# Reshaping a minibinder for methionine--tRNA ligase

Our target is methionine--tRNA ligase, represented by this sequence: MESQQQQAAPAAQQPAAAPAPIPATITYDDFAKLALRVATIVEAAAIEKSKKLLRLQIDLGNNERRQILAGIKEHYAPEQLVGRQIVVIANLAPREVIKGETSYGMLLAAHDAATGKVILVAPSDVAGPGSKVS

Our starting minibinder is: GEAFDYEELYDLFIDFVERIEEIESEYELFALFDAYEDQLDYYRDKAAESGGGGEEESFIEEILEKMEELKEEFLERLRRRRRRRRRAAQ

Co-folded model of the target and the binder:
């Protein structure tokens, strides 16, 4: 891993600027650990006692369905989501997000600072459920 | 009834306490806190619907304060662990 102490002098131009938010570099092997897949949402429901979470049933192809939880209820009604495609990380360790509700993956979303909106990341065209994203 | 059940609120807090012990990263810590803060906000709305449950609101705020204290404690614990691992790698 190369040292970062020798960063070129961007401070000479605009010393008040904050550092970029992009984390340190990773290797291809790090990226290759992620199972990014296209999924189709087949059911969506509100979770009792949560104002932010939706329970989604997603189709990952080959008759594989699974549940994920997503904090998108303030941005999407459940009926808007059925049939939509999203990008998910399919090999994230299961997480019991709240008692009795376990998520088996995580969808990707853009957080638009200008509007405060959460915008789902999706393929630009229809892809088979379970398609690898790289 | 269950909107006014502060046994449920206390159980929620105990569940948070038990689960924060299992957190291994700052991301997991903030995600846990956000999910439980969301649930407290649901109960805050329920207290307001009952005609202004001042006692319930006060209890909710006490729980939130304790959750924030725990979050800060565990955040420091995680940062100390990261510092020790960096030193051991040198």
């Amino acid at each position: 891993m190369e040292s970062q102490q020798q960063q070129a002098a961007p401070a000479a131009q605009q010393p008040a600027a904050a550092p970029a938010p992009i984390p340190a570099t990773i290797t291809y092997d790090d990226f290759a650990k992620l199972a990014l897949r296209v999924a189709t949402i087949v059911e969506a429901a509100a979770i009792e006692k949560s104002k932010k979470l939706l329970r989604l049933q997603i189709d990952l192809g080959n008759n594989e369905r699974r549940q994920i939880l997503a904090g998108i209820k303030e941005h999407y009604a459940p009926e808007q989501l059925v049939g939509r495609q999203i990008v998910v990380i399919a090999n994230l360790a299961p997480r019991e997000v709240i008692k009795g509700e376990t998520s088996y993956g995580m969808l990707l979303a853009a957080h638009d600072a200008a509007t405060g909106k959460v915008i789902l990341v999706a393929p630009s065209d229809v892809a088979g459920p379970g398609s690898k994203v790289s | 009834g269950e909107a006014f059940d502060y046994e449920e609120l206390y159980d929620l807090f105990i569940d948070f306490v038990e689960r924060i012990e299992e957190i291994e990263s700052e991301y997991e810590l903030f995600a846990l806190f956000d999910a439980y803060e969301d649930q407290l906000d649901y109960y805050r709305d329920k207290a307001a619907e009952s005609g202004g449950g001042g006692e319930e609101e006060s209890f909710i705020e006490e729980i939130l304060e304790k959750m924030e204290e725990l979050k800060e404690e565990f955040l420091e614990r995680l940062r100390r662990r990261r510092r020790r691992r960096r030193r051991a790698a040198q």

Every structure and outcome we discuss is a computed prediction about the interface, and none is measured.

## E8R+A35S+D38V

We begin with E8R+A35S+D38V, which is predicted to compromise binding severely. In the starting binder, E8 on helix 1 forms a salt bridge with target K49, and A35 on helix 2 rests against target V97. Binder D38, also on helix 2, nestles into the target's S50–K52 loop, hydrogen bonding to S50 and to the backbone of K51 and K52.

The variant cannot be placed reliably, so we have to infer why: arginine would face a like charge, and valine's side chain cannot hydrogen bond. We keep the starting design as the template, meaning the best design so far, on which each step builds.

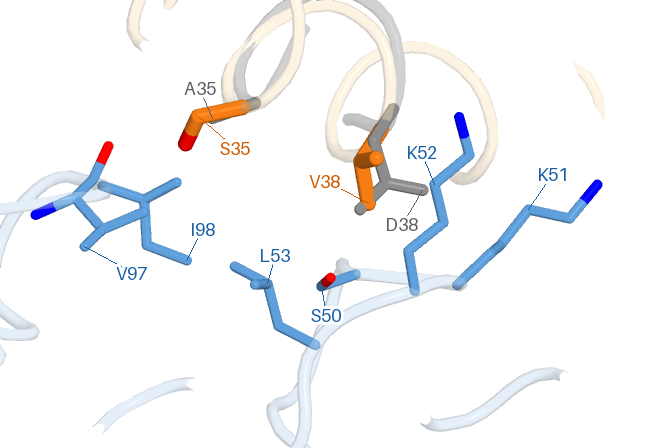
D38V and A35S, overlaid on the earlier pose near target S50–L53, V97 and I98, with old side chains gray, new ones orange and target residues blue. Dashes in these pictures mark polar contacts in a single prediction; a bond that most other predictions lack is treated as absent in the text.

## R19Y+D34I+D38S

With R19Y+D34I+D38S, predicted affinity sinks far below the template's. Binder R19, on helix 1, lies against target E96 and hydrogen bonds to its backbone, while binder D34, on helix 2, has no lasting partner. No dependable binding arrangement emerges for the variant. Serine at 38 can hydrogen bond but lacks aspartate's reach and charge, which may matter beside a lysine-rich loop.

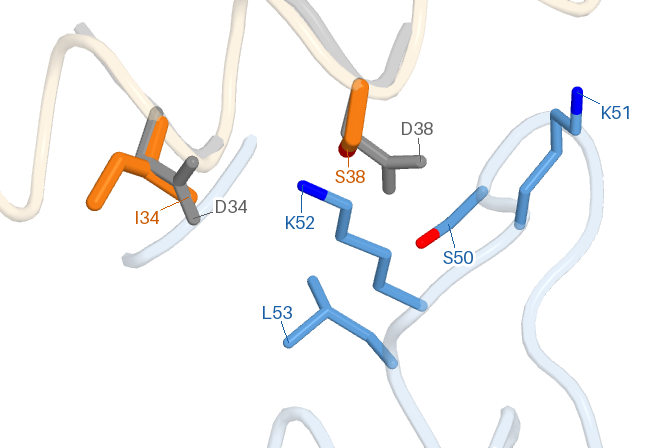
D38S and D34I, overlaid on the earlier pose beside target S50–L53.

## Y42W

For Y42W, modelled affinity is higher than the template's. The binder's tyrosine, on helix 2, leans on target K49 and K51. Tryptophan keeps both and extends to target E48 and S50. The binder shifts, and its D41 loses its snug fit against target K51, but the broader ring plausibly repays that by covering more of the loop. We carry W42 forward.

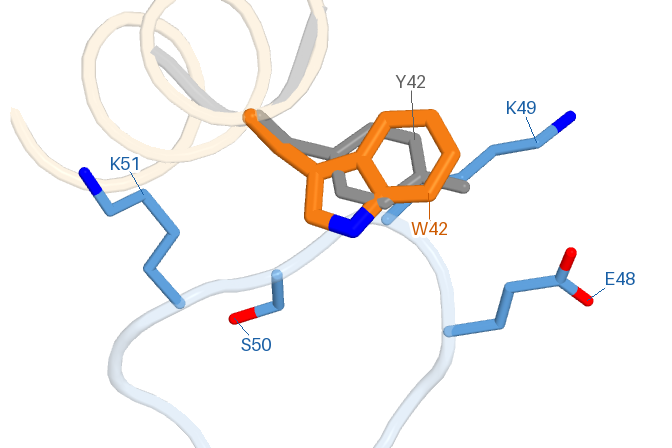
Y42W beside target E48–K51, with the old binder overlaid on the new pose.

## F30Y+E37D+D38T

In the predictions, F30Y+E37D+D38T appears to damage binding badly. All three replacements sit on binder helix 2, where F30 touches target Q13, E37 has no regular partner, and D38 holds the target's S50–K52 loop. The variant's placement is uncertain. Threonine's hydroxyl may be a poor substitute for a carboxylate, though we cannot separate it from its companions.

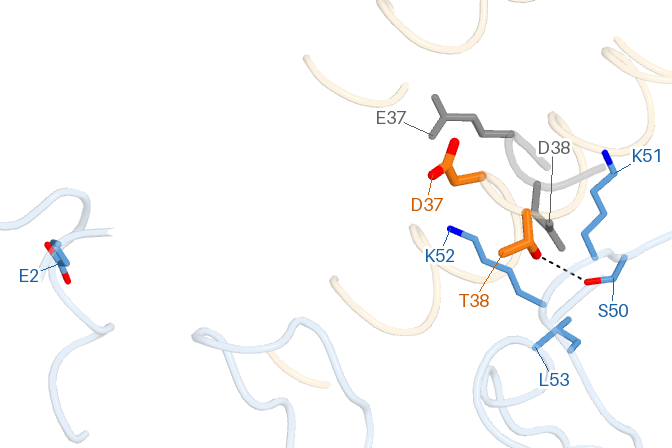
D38T and E37D with target E2 and S50–L53.

## D15E+D38T+D41Q

The computed affinity of D15E+D38T+D41Q falls far below the template's. Binder D15, on helix 1, only grazes target K99, and binder D41, on helix 2, only grazes target K51. Again we get no trustworthy pose. Since those contacts are marginal and this step shares D38T with the previous one, losing D38 is the likeliest cause.

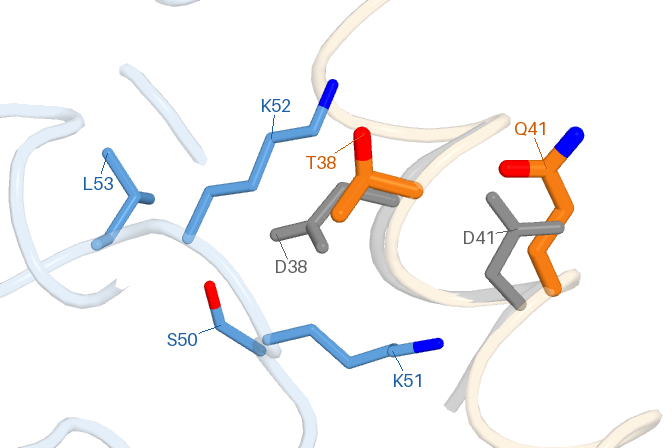
D38T and D41Q, overlaid on the earlier pose beside target S50–L53.

## Q39S

For Q39S, expected affinity is similar to the template's. The glutamine on binder helix 2 sits against target I98. With serine, the binder shifts and hydrogen bonds to the backbone of target K49 instead. It looks like an even trade, and the template keeps Q39.

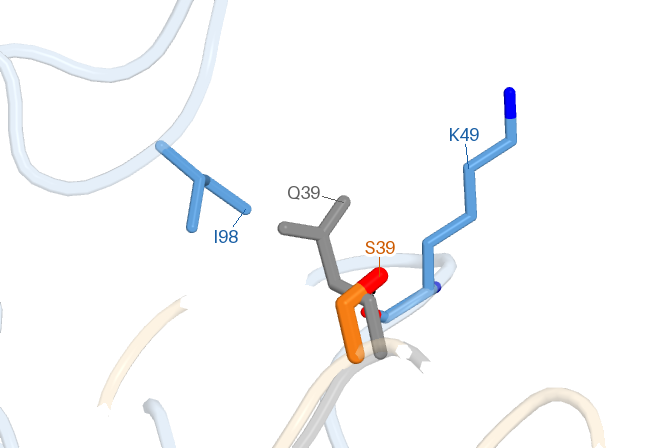
Q39S with target K49 and I98.

## F30Y+D41W+W42S

F30Y+D41W+W42S is predicted to weaken binding greatly. It alters the binder's contact with target Q13 at position 30, its faint touch on target K51 at 41, and its broad cover of target E48–K51 at 42. Notice that D38 is still present, yet the variant finds no reliable placement. Losing the ring at 42 is a reasonable explanation, and a tryptophan next door does not rescue the design.

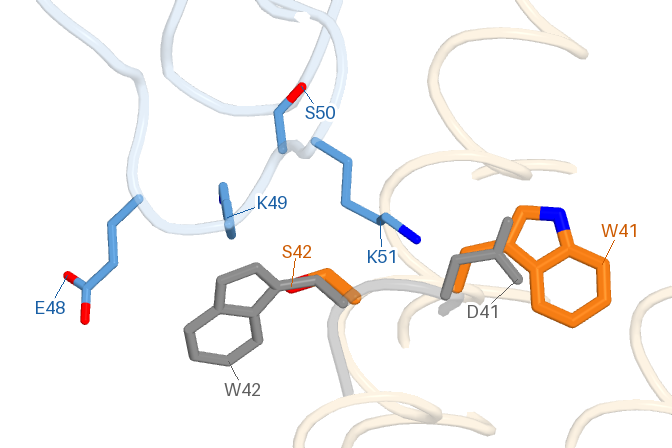
W42S and D41W beside target E48–K51.

## R19M+Y27F+Y36H

With R19M+Y27F+Y36H, predicted affinity rises above the template's. The binder shifts, and its M19 gives up arginine's backbone hydrogen bond but lies against both E96 and I98 of the target. On binder helix 2, F27 settles onto target M106, which tyrosine only brushed. Binder H36 meets target I98, where tyrosine made glancing contact with target V97 and K99.

The common theme seems to be a closer fit to the hydrophobic side chains of the target's strands. We cannot credit any single replacement, and all three enter the template.

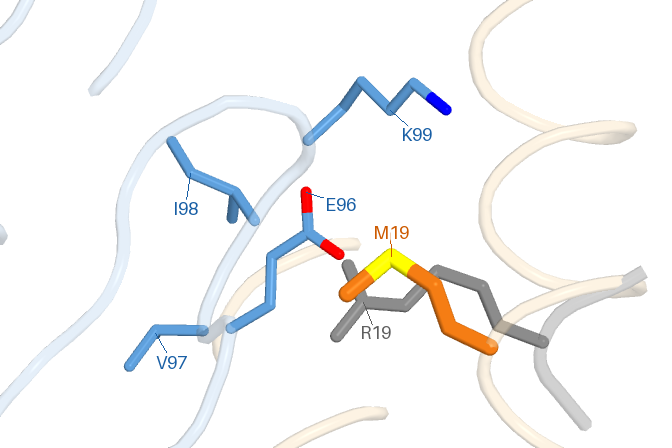
R19M beside target E96–K99.

## F27P+E28Y+D45Q

For F27P+E28Y+D45Q, modelled affinity is far lower than the template's. The pose moves, and all three positions on binder helix 2 give something up. P27 loses the contact with target M106. Y28 still touches target R95, but without glutamate's salt bridge. Q45 scarcely reaches target K51, with which aspartate made a close ion pair. Removing acids that face basic residues probably hurts, and proline may also disturb the helix.

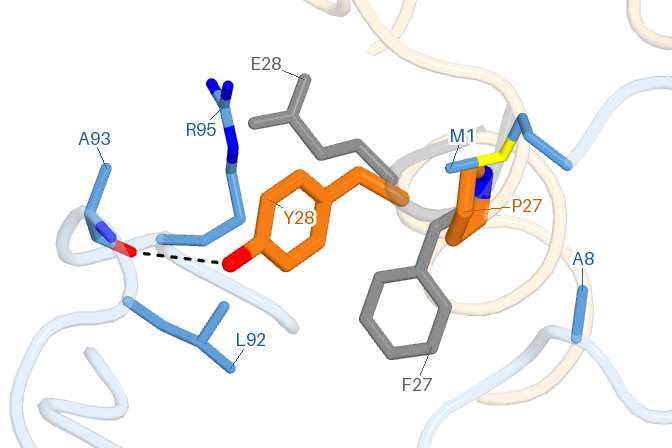
F27P and E28Y near target L92, A93 and R95, with the old binder overlaid on the new pose.

## E28D+L32R+D34F

E28D+L32R+D34F appears to compromise predicted binding. On binder helix 2, D28 preserves the salt bridge to target R95, and F34 reaches target K52, L53 and G71 from a previously idle position. Binder R32 presses on target V97, which leucine only skimmed, and hydrogen bonds to the backbone of target E96. But it also brings a positive charge close to target R95. That repulsion may outweigh the added contacts, and we leave the template alone.

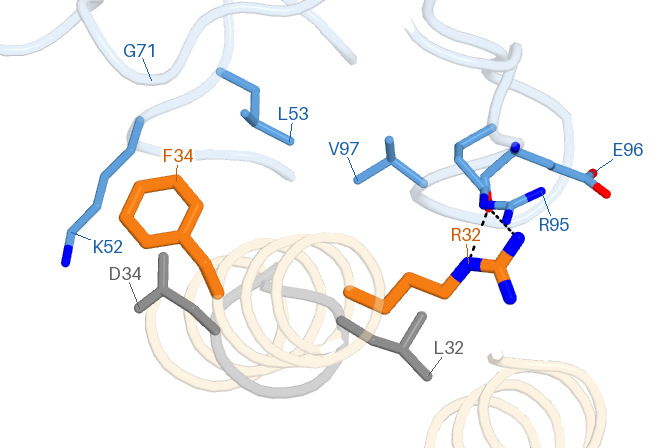
D34F and L32R with target K52, L53, G71 and R95–V97.

## F4V+A31E+Q39S

The computed affinity of F4V+A31E+Q39S climbs above the template's. Binder position 4, in a loop, has no lasting contact before or after. On helix 2, A31 has none either, but E31 forms a salt bridge with target R95 and lies against target V97. Binder S39 again trades target I98 for the K49 backbone. As the pose adjusts, binder M19 gains target K99 and binder F27 gains target R95.

Because Q39S alone was about neutral on an earlier template, A31E is the most plausible contributor, although it is never tested by itself. We carry all three forward.

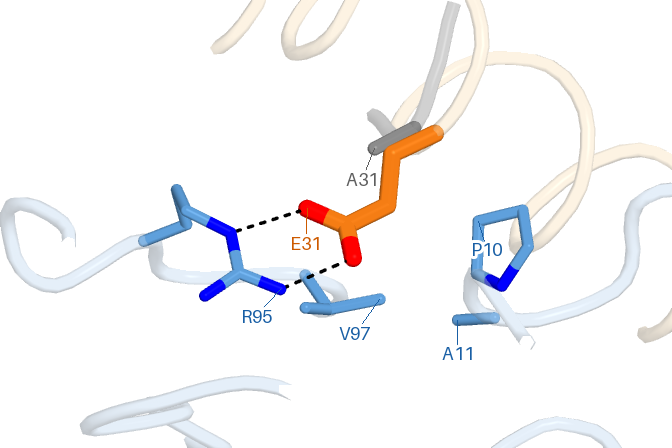
A31E with target P10, A11, R95 and V97.

## H36V+S39E+W42E

For H36V+S39E+W42E, expected affinity is far lower than the template's. This step removes the binder's histidine from target I98, its serine from the backbone of target K49, and its tryptophan from target K49–K51. The resulting complex is too uncertain to read. You might expect extra acids to suit those lysines, but here charge seems unable to replace a well-fitting shape.

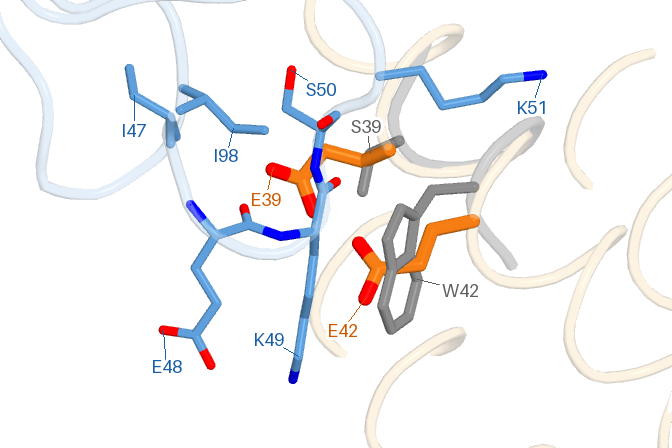
W42E and S39E, overlaid on the earlier pose near target I47–K51 and I98.

## E28Q

E28Q appears neutral for predicted binding. In this template, binder E28 touches target R95, but the salt bridge belongs to binder E31. Glutamine loosens that touch, while E31 fits more closely against R95 and binder D15 gains a salt bridge to target K99. The charge at 28 therefore seems dispensable here, though with no gain we keep E28.

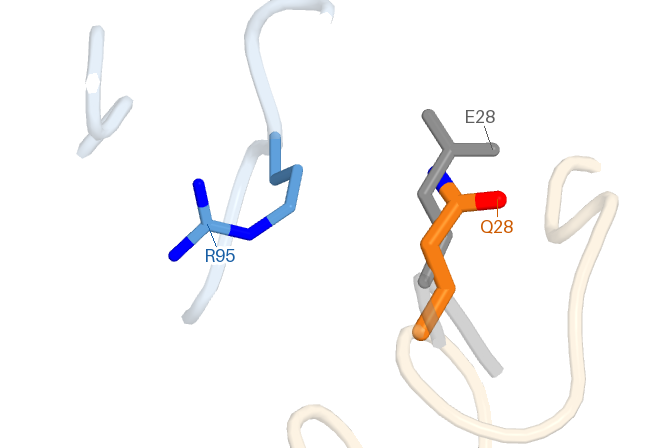
E28Q beside target R95.

## F27Q+F30Y+D38R

With F27Q+F30Y+D38R, modelled affinity drops far below the template's. Binder F27 rests on target R95 and M106 in the template, while binder F30 now has no consistent partner. The variant has no credible pose to inspect. Arginine at 38 would put a long, positive side chain beside target K51 and K52, and glutamine at 27 would remove an aromatic surface. Either could be costly.

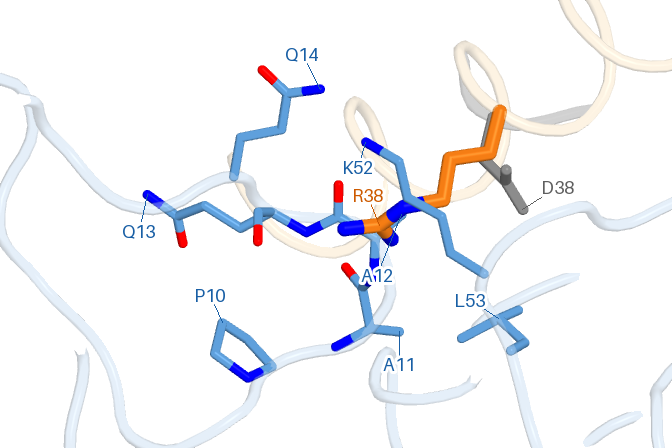
D38R, overlaid on the earlier pose near target P10–Q14, K52 and L53.

## E8D+D38L+W42H

For E8D+D38L+W42H, predicted affinity is again far lower than the template's. All three binder positions face the target's K49–K52 loop, and the variant cannot be positioned with confidence. Chemistry suggests several losses together: a shorter acid reaching for target K49, a leucine unable to make aspartate's hydrogen bonds, and a smaller ring covering the loop.

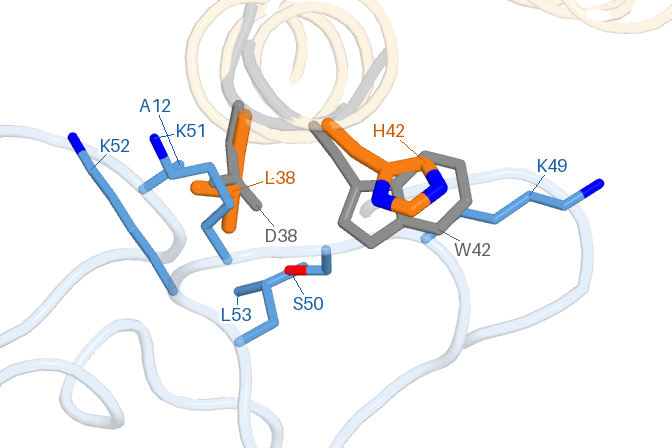
D38L and W42H, overlaid on the earlier pose beside target K49–L53.

## A47V

A47V is predicted to leave binding about the same. Neither alanine nor valine at this position on binder helix 2 keeps contact with the target. A salt bridge appears between binder D15 and target K99, but it brings no clear benefit, and the template stays as it is.

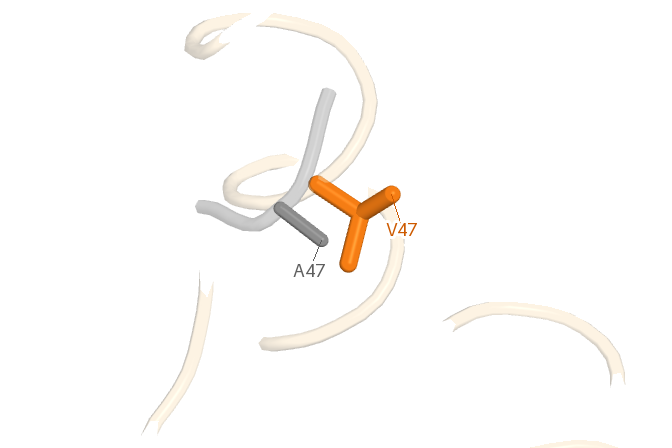
A47V, with no target residue near enough to draw.

## M19N+E31F+K71L

The expected affinity of M19N+E31F+K71L sinks far below the template's. Binder M19 spans target E96, I98 and K99, whereas asparagine only brushes target R95 and E96. Binder F31 keeps target V97 but loses the salt bridge to R95. Binder position 71, on helix 3, has no steady partner either way.

The pose shifts, and binder F27 and E28 lose their close fit against target R95, although E28 regains a salt bridge to it. The losses at 19 and 31 probably explain the result, and we keep the template.

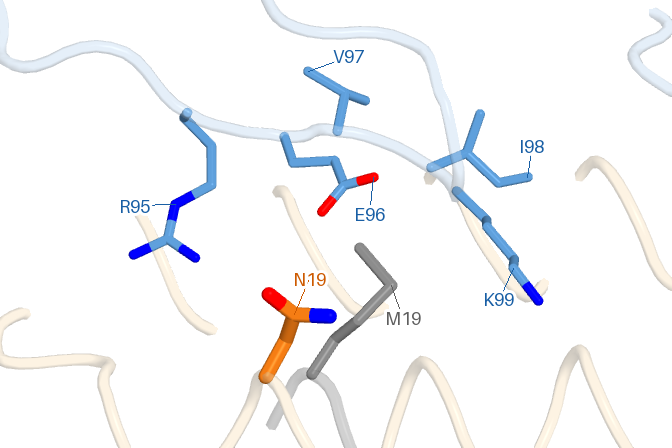
M19N beside target R95–K99.

## R19M+Y27F+Y36H, F4V+A31E+Q39S and Y42W together

Our best design combines these replacements. Its modelled interface is confident, and it is predicted to bind far better than the starting design.

Here is its sequence: GEAVDYEELYDLFIDFVEMIEEIESEFELFELFDAHEDSLDWYRDKAAESGGGGEEESFIEEILEKMEELKEEFLERLRRRRRRRRRAAQ

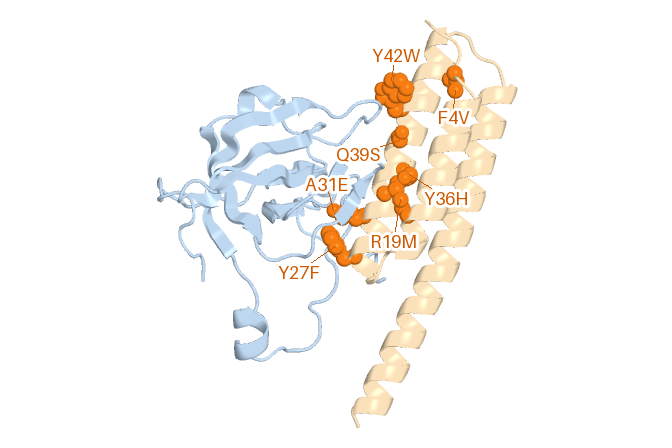
The whole final complex, with the target pale blue, the binder pale orange and side chains that differ from the start as orange spheres.

So what does this target want from a binder? At its K49–K52 loop, the predictions favor aspartate at binder position 38 for hydrogen bonding, and a broad aromatic ring at 42, where tryptophan is the only replacement to help on its own. Acids at binder positions 8 and 45 pair with target K49 and K51, while 39 accepts serine or glutamine.

Along the target's R95–K99 stretch and M106, the predictions favor a binder with flexible, hydrophobic M19, aromatic F27 and H36, and acidic E31, with small A35 against target V97. That support comes from replacements made in groups. Binder position 28 can do without its charge when E31 is present.

Finally, the predictions argue against putting positive charge beside target R95 or the loop lysines, and against small or polar substitutes for binder M19, F27 and W42. Above all, they favor keeping binder D38: it is never changed alone, but every variant without it fares far worse.